# Side-chain changes in a minibinder against a DUF1579 domain-containing protein

The target was the DUF1579 domain-containing protein from *Pseudorhodoplanes sinuspersici*.

Target sequence: MMAKPQQEHEWLQQLVGEWDFEGECMMGPDQPPMKNTGTCTTRSLGGLWFLSEGSGEMPGGGMMNSIITLGYDPQKQRYVGSFIASMMTHMWLYEGTLDASGKVLTLDTEGPSMSGDGTMTTYQDIVTIESKDHWVLSSQAKGPDGQWMKFMTAHYRRKK

Starting binder sequence: SKRRKLRLLRRMRREVRRKLRFARENGEPPERIAFYAPADRFADRMIAALEALPDDASDRDARRALRRVRNDMLYNPGNFGLIALFRPVFD

Folding the sequences together gives this model.
């Protein structure tokens, strides 16, 4: 007996496909944002999970490979997932919610503070659906004053 | 060389501290402090790592010591700007 996909699992399936991305990463207050590009291939796993394999240039050169998994846990009533990358050793674990419009998925996660003092802080990766062929990923970190500071935005457009 | 890297790092730390103090004294936007405070901390760590090496340490030993601090920066993707700031030291 297999679990059947529900609306939240089906929502994730709209992201399945081949995508190009163009992003900007904040490089600090006295440098302009650095642009980067790449691609990702995404697929469904049994209609319950979304898997993404990405490849792109890092700010400052070199290539980064990434794996993102996303699903929905009905017992938690939360979207769930993970993010790993070829040059980072921290596994980012997601829990999130989709807004009432059905267009904005906010993924909460925790990781080491950018301060480097060994403390953990809260981050968000936000997926915003612009159209069937265009979505935006933005990333933000909670600063010591409790305000969110965005440090990355990437536009994903479906390959044609 | 160890000596060249220390001189460069100490100069960079002075600039970071100057910018950090100015931002705190003049009420600049919090993102400036959020960038330069960790920059000061990582500069301190790199200087300490080099100072812990023997005076006759090789260039290879100096690069290895700094690589450990660099890897700790990369533990967080939000620190790519810090990596860029200190890039001349890692060369």

All structures and effects on binding were predicted computationally, and none was measured.

## Helix 2 and the target loops around Asp30 and Ser115

Step 1 introduced F35L+R41V, which by the model's reckoning gave a weaker binder than the reference, at this point the starting design. In binder helix 2, Phe35 had rested on target Gly28 and Pro29, whereas Leu35 lay against Met26, Met114, Met149 and Phe151. Val41 lacked the arginine's hydrogen bond to the target Ser115 backbone. Binder Lys19, Arg32 and Tyr36 also lost their polar links to target Asp30, and these losses may have outweighed the new hydrophobic packing.

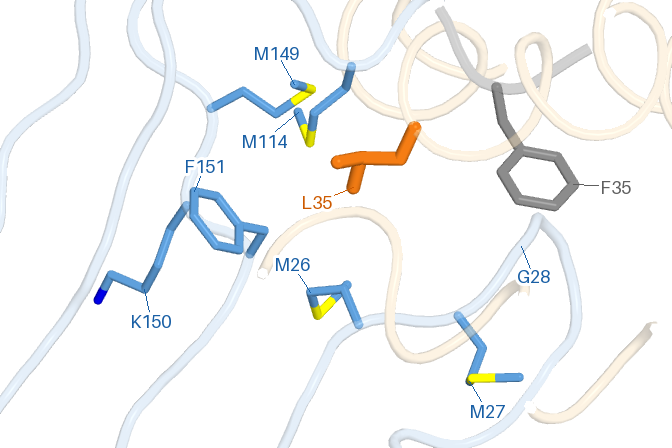
F35L near target Met26, Met114, Met149 and Phe151, with the old side chain in gray, the new one in orange and target residues in blue. Here and below, any dashes link polar atoms that lie close in one sampled model; only those that persist from model to model count as bonds in the text.

Swapping in K19Q+Y36E at step 2 weakened predicted binding. Binder Lys19, in helix 1, had formed a salt bridge with target Asp30, to which Tyr36 was hydrogen-bonded. The variant could not be placed reliably, but removing a positive charge and adding a negative one probably suited that aspartate poorly.

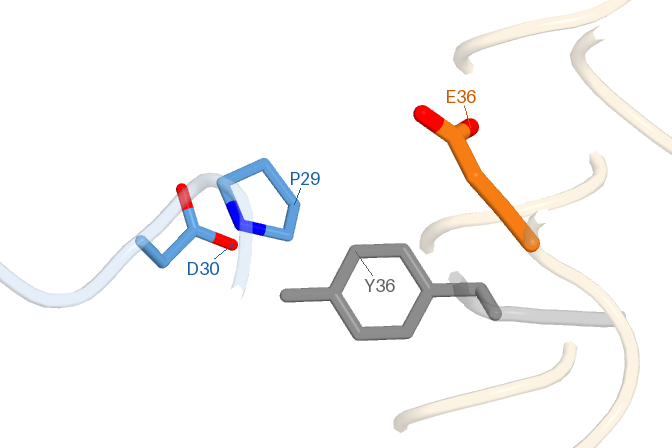
Y36E beside target Pro29 and Asp30, with the variant laid onto the reference pose.

## Helices 2 to 4 and the loop after helix 3

Once R41K+Y75W was in the sequence at step 3, computed affinity was lower. Binder Arg41 had engaged target Ser115 and Asp117, while Tyr75, in helix 3, lay on target Thr89, His90 and Pro112. The variant's position was uncertain, so its contacts could not explain the decline.

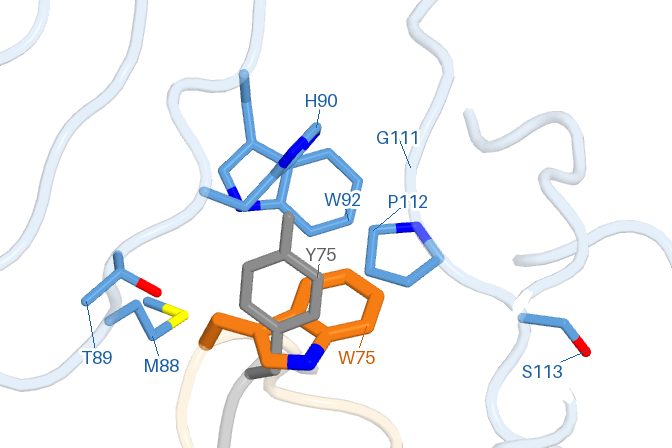
Y75W near target Thr89, His90 and Pro112, with the variant superimposed on the reference pose.

The model judged the step 4 variant, F35W+Y36T, a much weaker binder than the reference. Both original rings had packed against target Pro29. No dependable pose emerged, although tryptophan may have been too bulky there, or threonine too short to reach target Asp30.

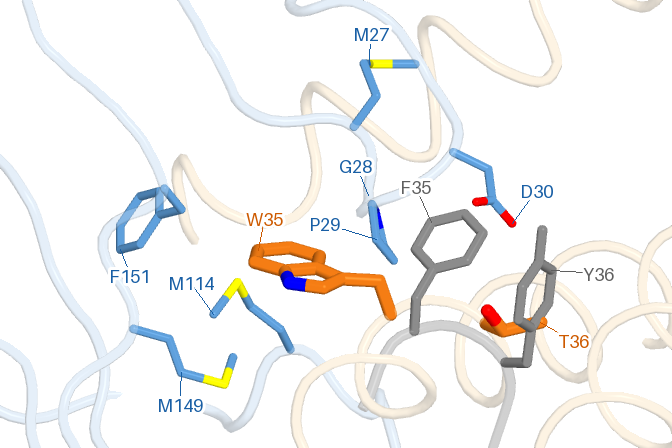
F35W+Y36T beside target Gly28, Pro29 and Asp30.

With N76W+L85Q swapped in at step 5, predicted binding ended up far weaker. Binder Asn76, in the loop after helix 3, had hydrogen-bonded to target Tyr123 and the Pro112 backbone, whereas Leu85, in helix 4, only grazed target Gln31. The binding mode was unresolved, but a large indole in place of a small polar side chain was a plausible cause.

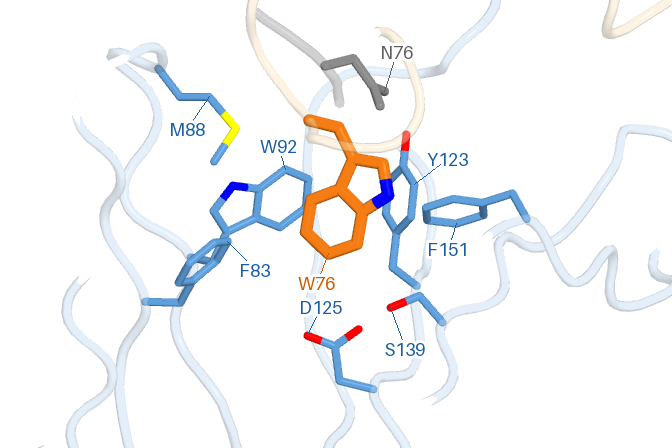
N76W among target Met88, Trp92, Tyr123 and Phe151.

After Y36F+F80H was introduced at step 6, expected affinity fell steeply. Phe36 lacked the hydroxyl that had bonded to target Asp30, and His80 made a helix 4 position more polar where it had faced target Pro59 and Met87. Either could have mattered, and the variant had no trustworthy placement.

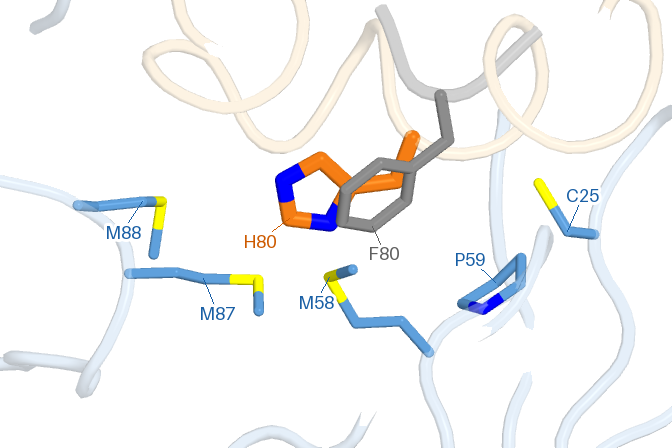
F80H near target Cys25, Pro59 and Met87.

By the model's estimate, P38A+A84G in step 7 made a far weaker binder. Binder Pro38 had packed against target Met114 and Ser115, while Ala84 merely brushed target Met27. With the pose in doubt, lost proline packing and a helix 4 loosened by glycine remained conjectures.

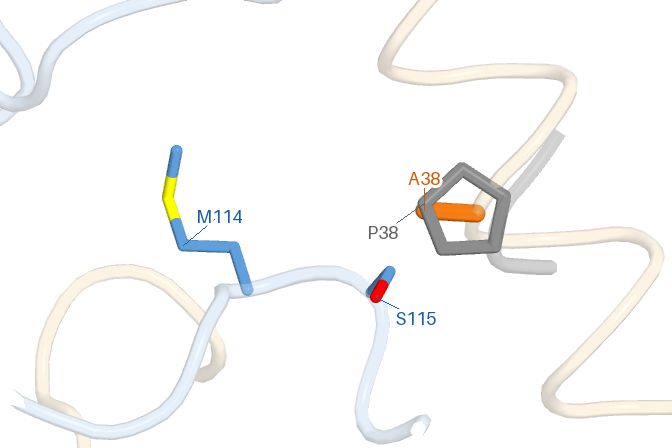
P38A beside target Met114 and Ser115.

Substituting F35H+R45H at step 8 left predicted binding much weaker. Binder Arg45 had made only marginal contact with target Gly116, whereas Phe35 covered target Gly28 and Pro29. A polar imidazole may have suited that surface less well, though the complex was too uncertain to tell.

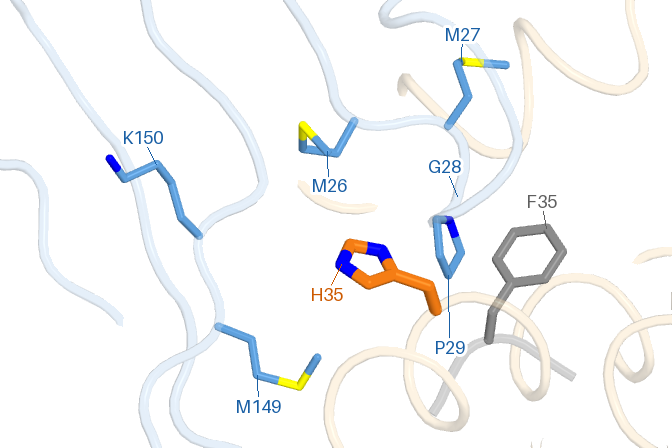
F35H near target Met26, Gly28 and Pro29.

Once F42Y+Y75M was in place at step 9, computed affinity was essentially unchanged. Binder Tyr42 lay on target Gly116 as the phenylalanine had, and Met75 kept target His90 and Pro112 while giving up Thr89. An aromatic ring at position 75 therefore seemed dispensable.

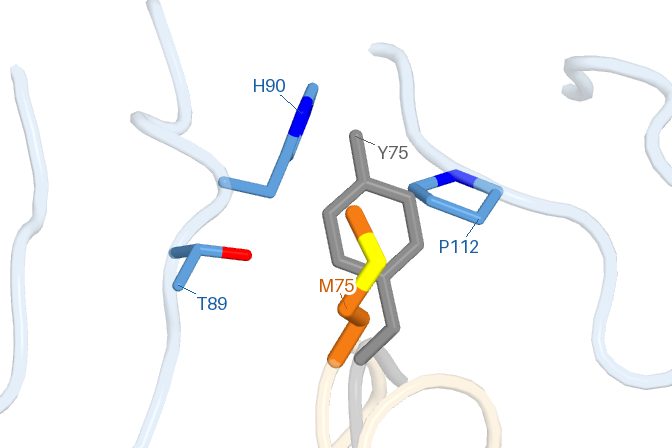
Y75M against target Thr89, His90 and Pro112.

The model rated the step 10 variant, P30R+R45S, about as good a binder as the reference, which remained the starting design. In helix 2, where both original residues had scarcely reached the target, Arg30 formed a salt bridge with Asp145 and a hydrogen bond to the Trp148 backbone, and Ser45 bonded to the Ser115 backbone. Losses elsewhere, including the packing of binder Tyr75 on target Thr89 and His90, may have offset these gains.

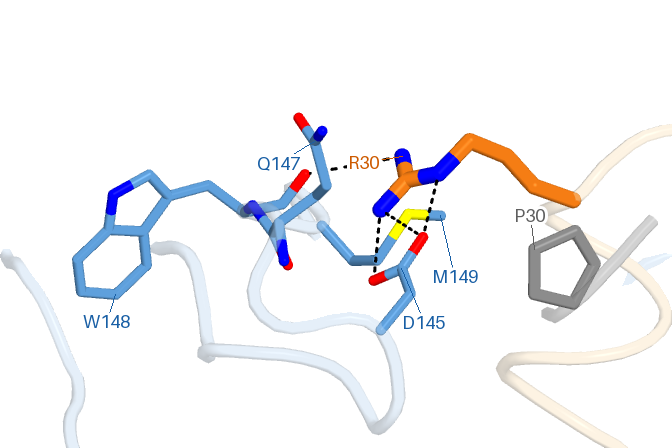
P30R near target Asp145 and Trp148.

## The end of helix 3 and the target surface around Thr89

Swapping in Y75D+N76S at step 11 made predicted binding far stronger, and this variant became the reference. Where the tyrosine had only packed, binder Asp75 hydrogen-bonded to both the side chain and backbone of target Thr89, a pairing well suited to a short carboxylate. Ser76 kept the bond to the target Pro112 backbone but lost that to Tyr123, and binder Pro77 gained packing on target Tyr123 and Phe151. The smaller residues may have let the loop settle closer, although their contributions were not separated.

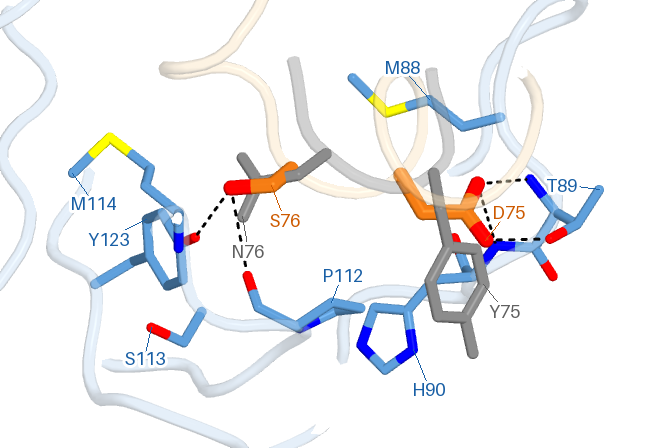
Y75D+N76S with target Thr89, His90, Pro112 and Tyr123.

Once N71Q+P77A was added at step 12, modelled affinity was higher, and both changes were carried forward. Binder Asn71 had hardly reached target Thr89, whereas the longer glutamine packed against it and hydrogen-bonded to the Met87 backbone. Ala77 retained target Trp92, Tyr123 and Phe151 but not Met88. Nearby, binder Ser76 traded its hydrogen bond to target Pro112 for packing, and binder Asn79 regained one to the target Met114 backbone. Added reach, a less constrained loop or both could have helped.

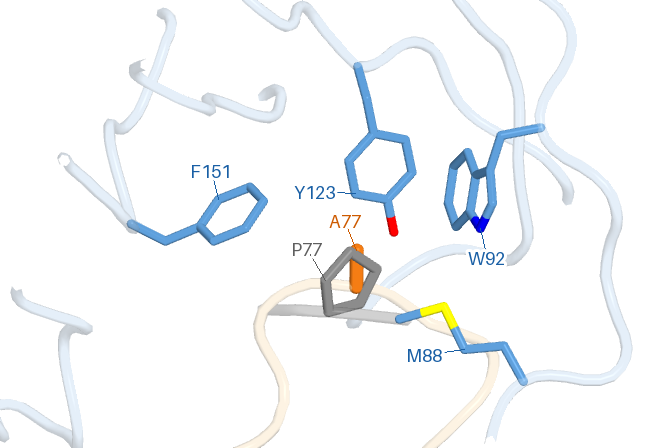
P77A among target Met88, Trp92, Tyr123 and Phe151.

## Contacts with target Pro29, Thr89 and Met114

By the model's reckoning, P30A+F35Y at step 13 gave a weaker binder than the new reference. Binder Pro30 had by then packed on target Asp145, but Ala30 made no consistent contact. Tyr35 still lay on target Gly28 and Pro29, so the cost may have come from the missing proline or from accommodating the added hydroxyl.

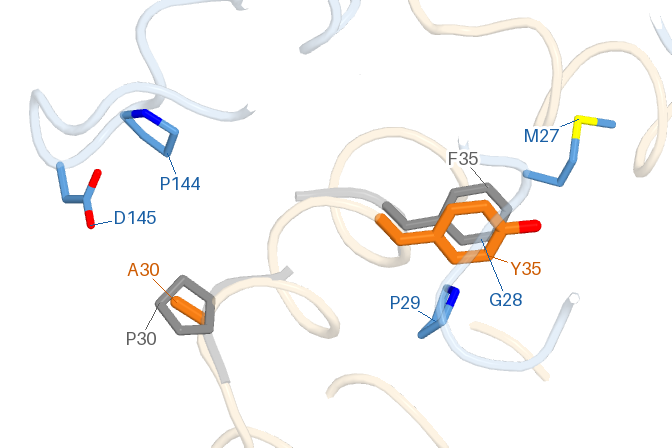
P30A+F35Y with target Gly28, Pro29, Pro144 and Asp145.

With P38V+D75F swapped in at step 14, predicted binding ended up much weaker. Phenylalanine could not reproduce the aspartate's hydrogen bonds to target Thr89, and valine replaced the proline that had fitted against target Met114 and Ser115. Both were plausible liabilities, but the variant's orientation was unresolved.

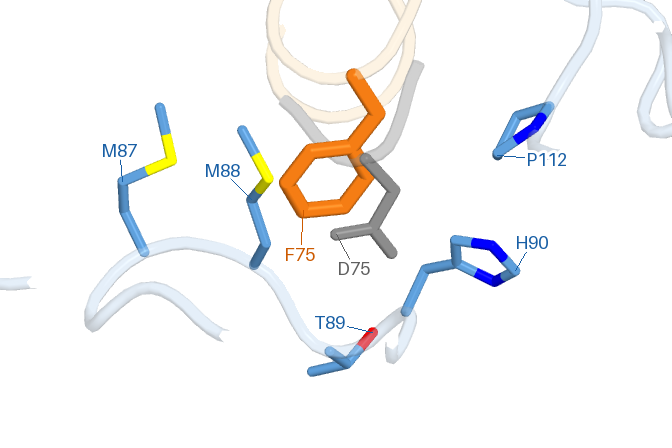
D75F near target Thr89, His90 and Pro112.

After D72A+D75Y entered the sequence at step 15, computed affinity was far lower. Binder position 72 made no persistent target contact in either form. Tyr75 packed on target His90 and Pro112 without bonding to Thr89, and binder Gln71 lost its hold on target Met87 and Thr89. This supported a role for the polar contacts around Thr89, without excluding an indirect effect of D72A.

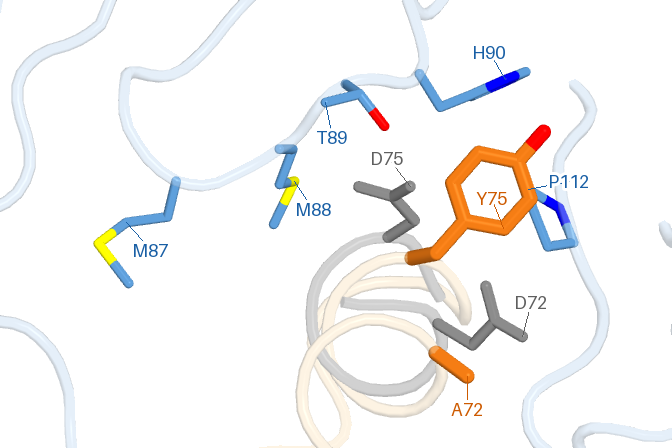
D72A+D75Y with target Met87, Thr89, His90 and Pro112.

The model judged the step 16 variant, Y36F+N79D, a weaker binder than the reference. Binder Phe36 stayed on target Pro29 but could not hydrogen-bond to Asp30. Asp79 lost the bond to the target Met114 backbone, perhaps because a carboxylate lacks the amide's donor group. Binder Arg87 also lost its bond to the target Gly60 backbone, and new contacts from binder Ser76 and Phe80 apparently did not compensate.

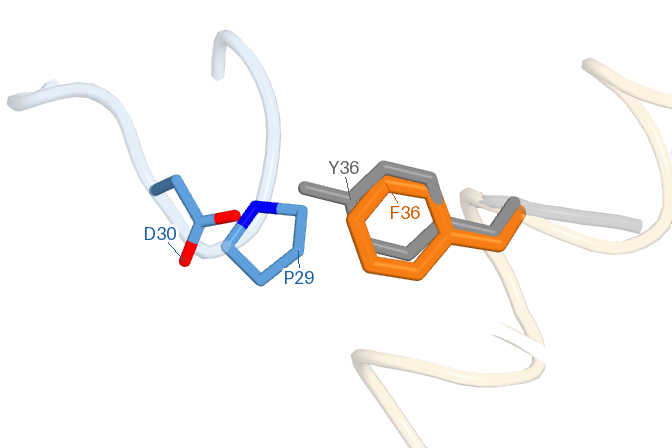
Y36F beside target Pro29 and Asp30.

## The whole interface

The best design was that of step 12, which carried N71Q+Y75D+N76S+P77A. It had a confidently modelled interface and was predicted to bind far more strongly than the starting design.

Final binder sequence: SKRRKLRLLRRMRREVRRKLRFARENGEPPERIAFYAPADRFADRMIAALEALPDDASDRDARRALRRVRQDMLDSAGNFGLIALFRPVFD

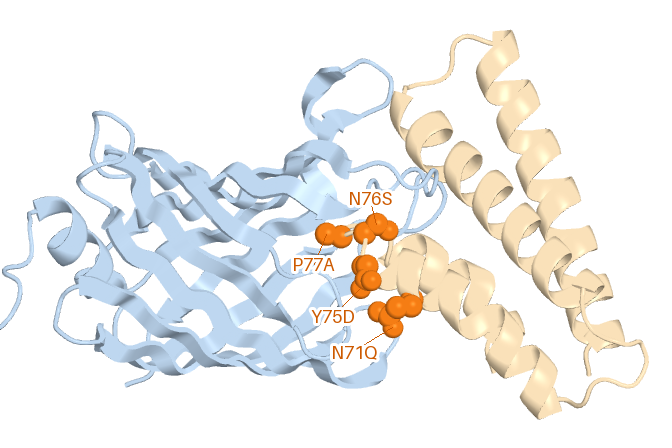
The final complex, with the target in pale blue, the binder in pale orange and side chains that differ from the start as orange spheres.

The predictions favored hydrogen-bonding side chains in binder helix 3, with Asp75 directed at target Thr89 and Gln71 at the Met87 backbone. In the following loop they favored small residues, Ser76 against target Pro112 and Ala77 against Trp92, Tyr123 and Phe151, along with the Asn79 amide at the Met114 backbone. The preferred design also kept binder Phe35 and Tyr36 on target Pro29, and Lys19, Arg32 and the Tyr36 hydroxyl around target Asp30. Binder Pro38 and Arg41 lay along the target loop from Met114 to Asp117, and hydrophobic Phe80 beside target Pro59.

The predictions disfavored variants that put large aromatic residues at binder positions 75 or 76, replaced Phe35 or Pro38, or removed partners of target Asp30, and a variant with an extra salt bridge to target Asp145 brought no net gain. Because every step combined two changes, these preferences for individual positions remained inferences.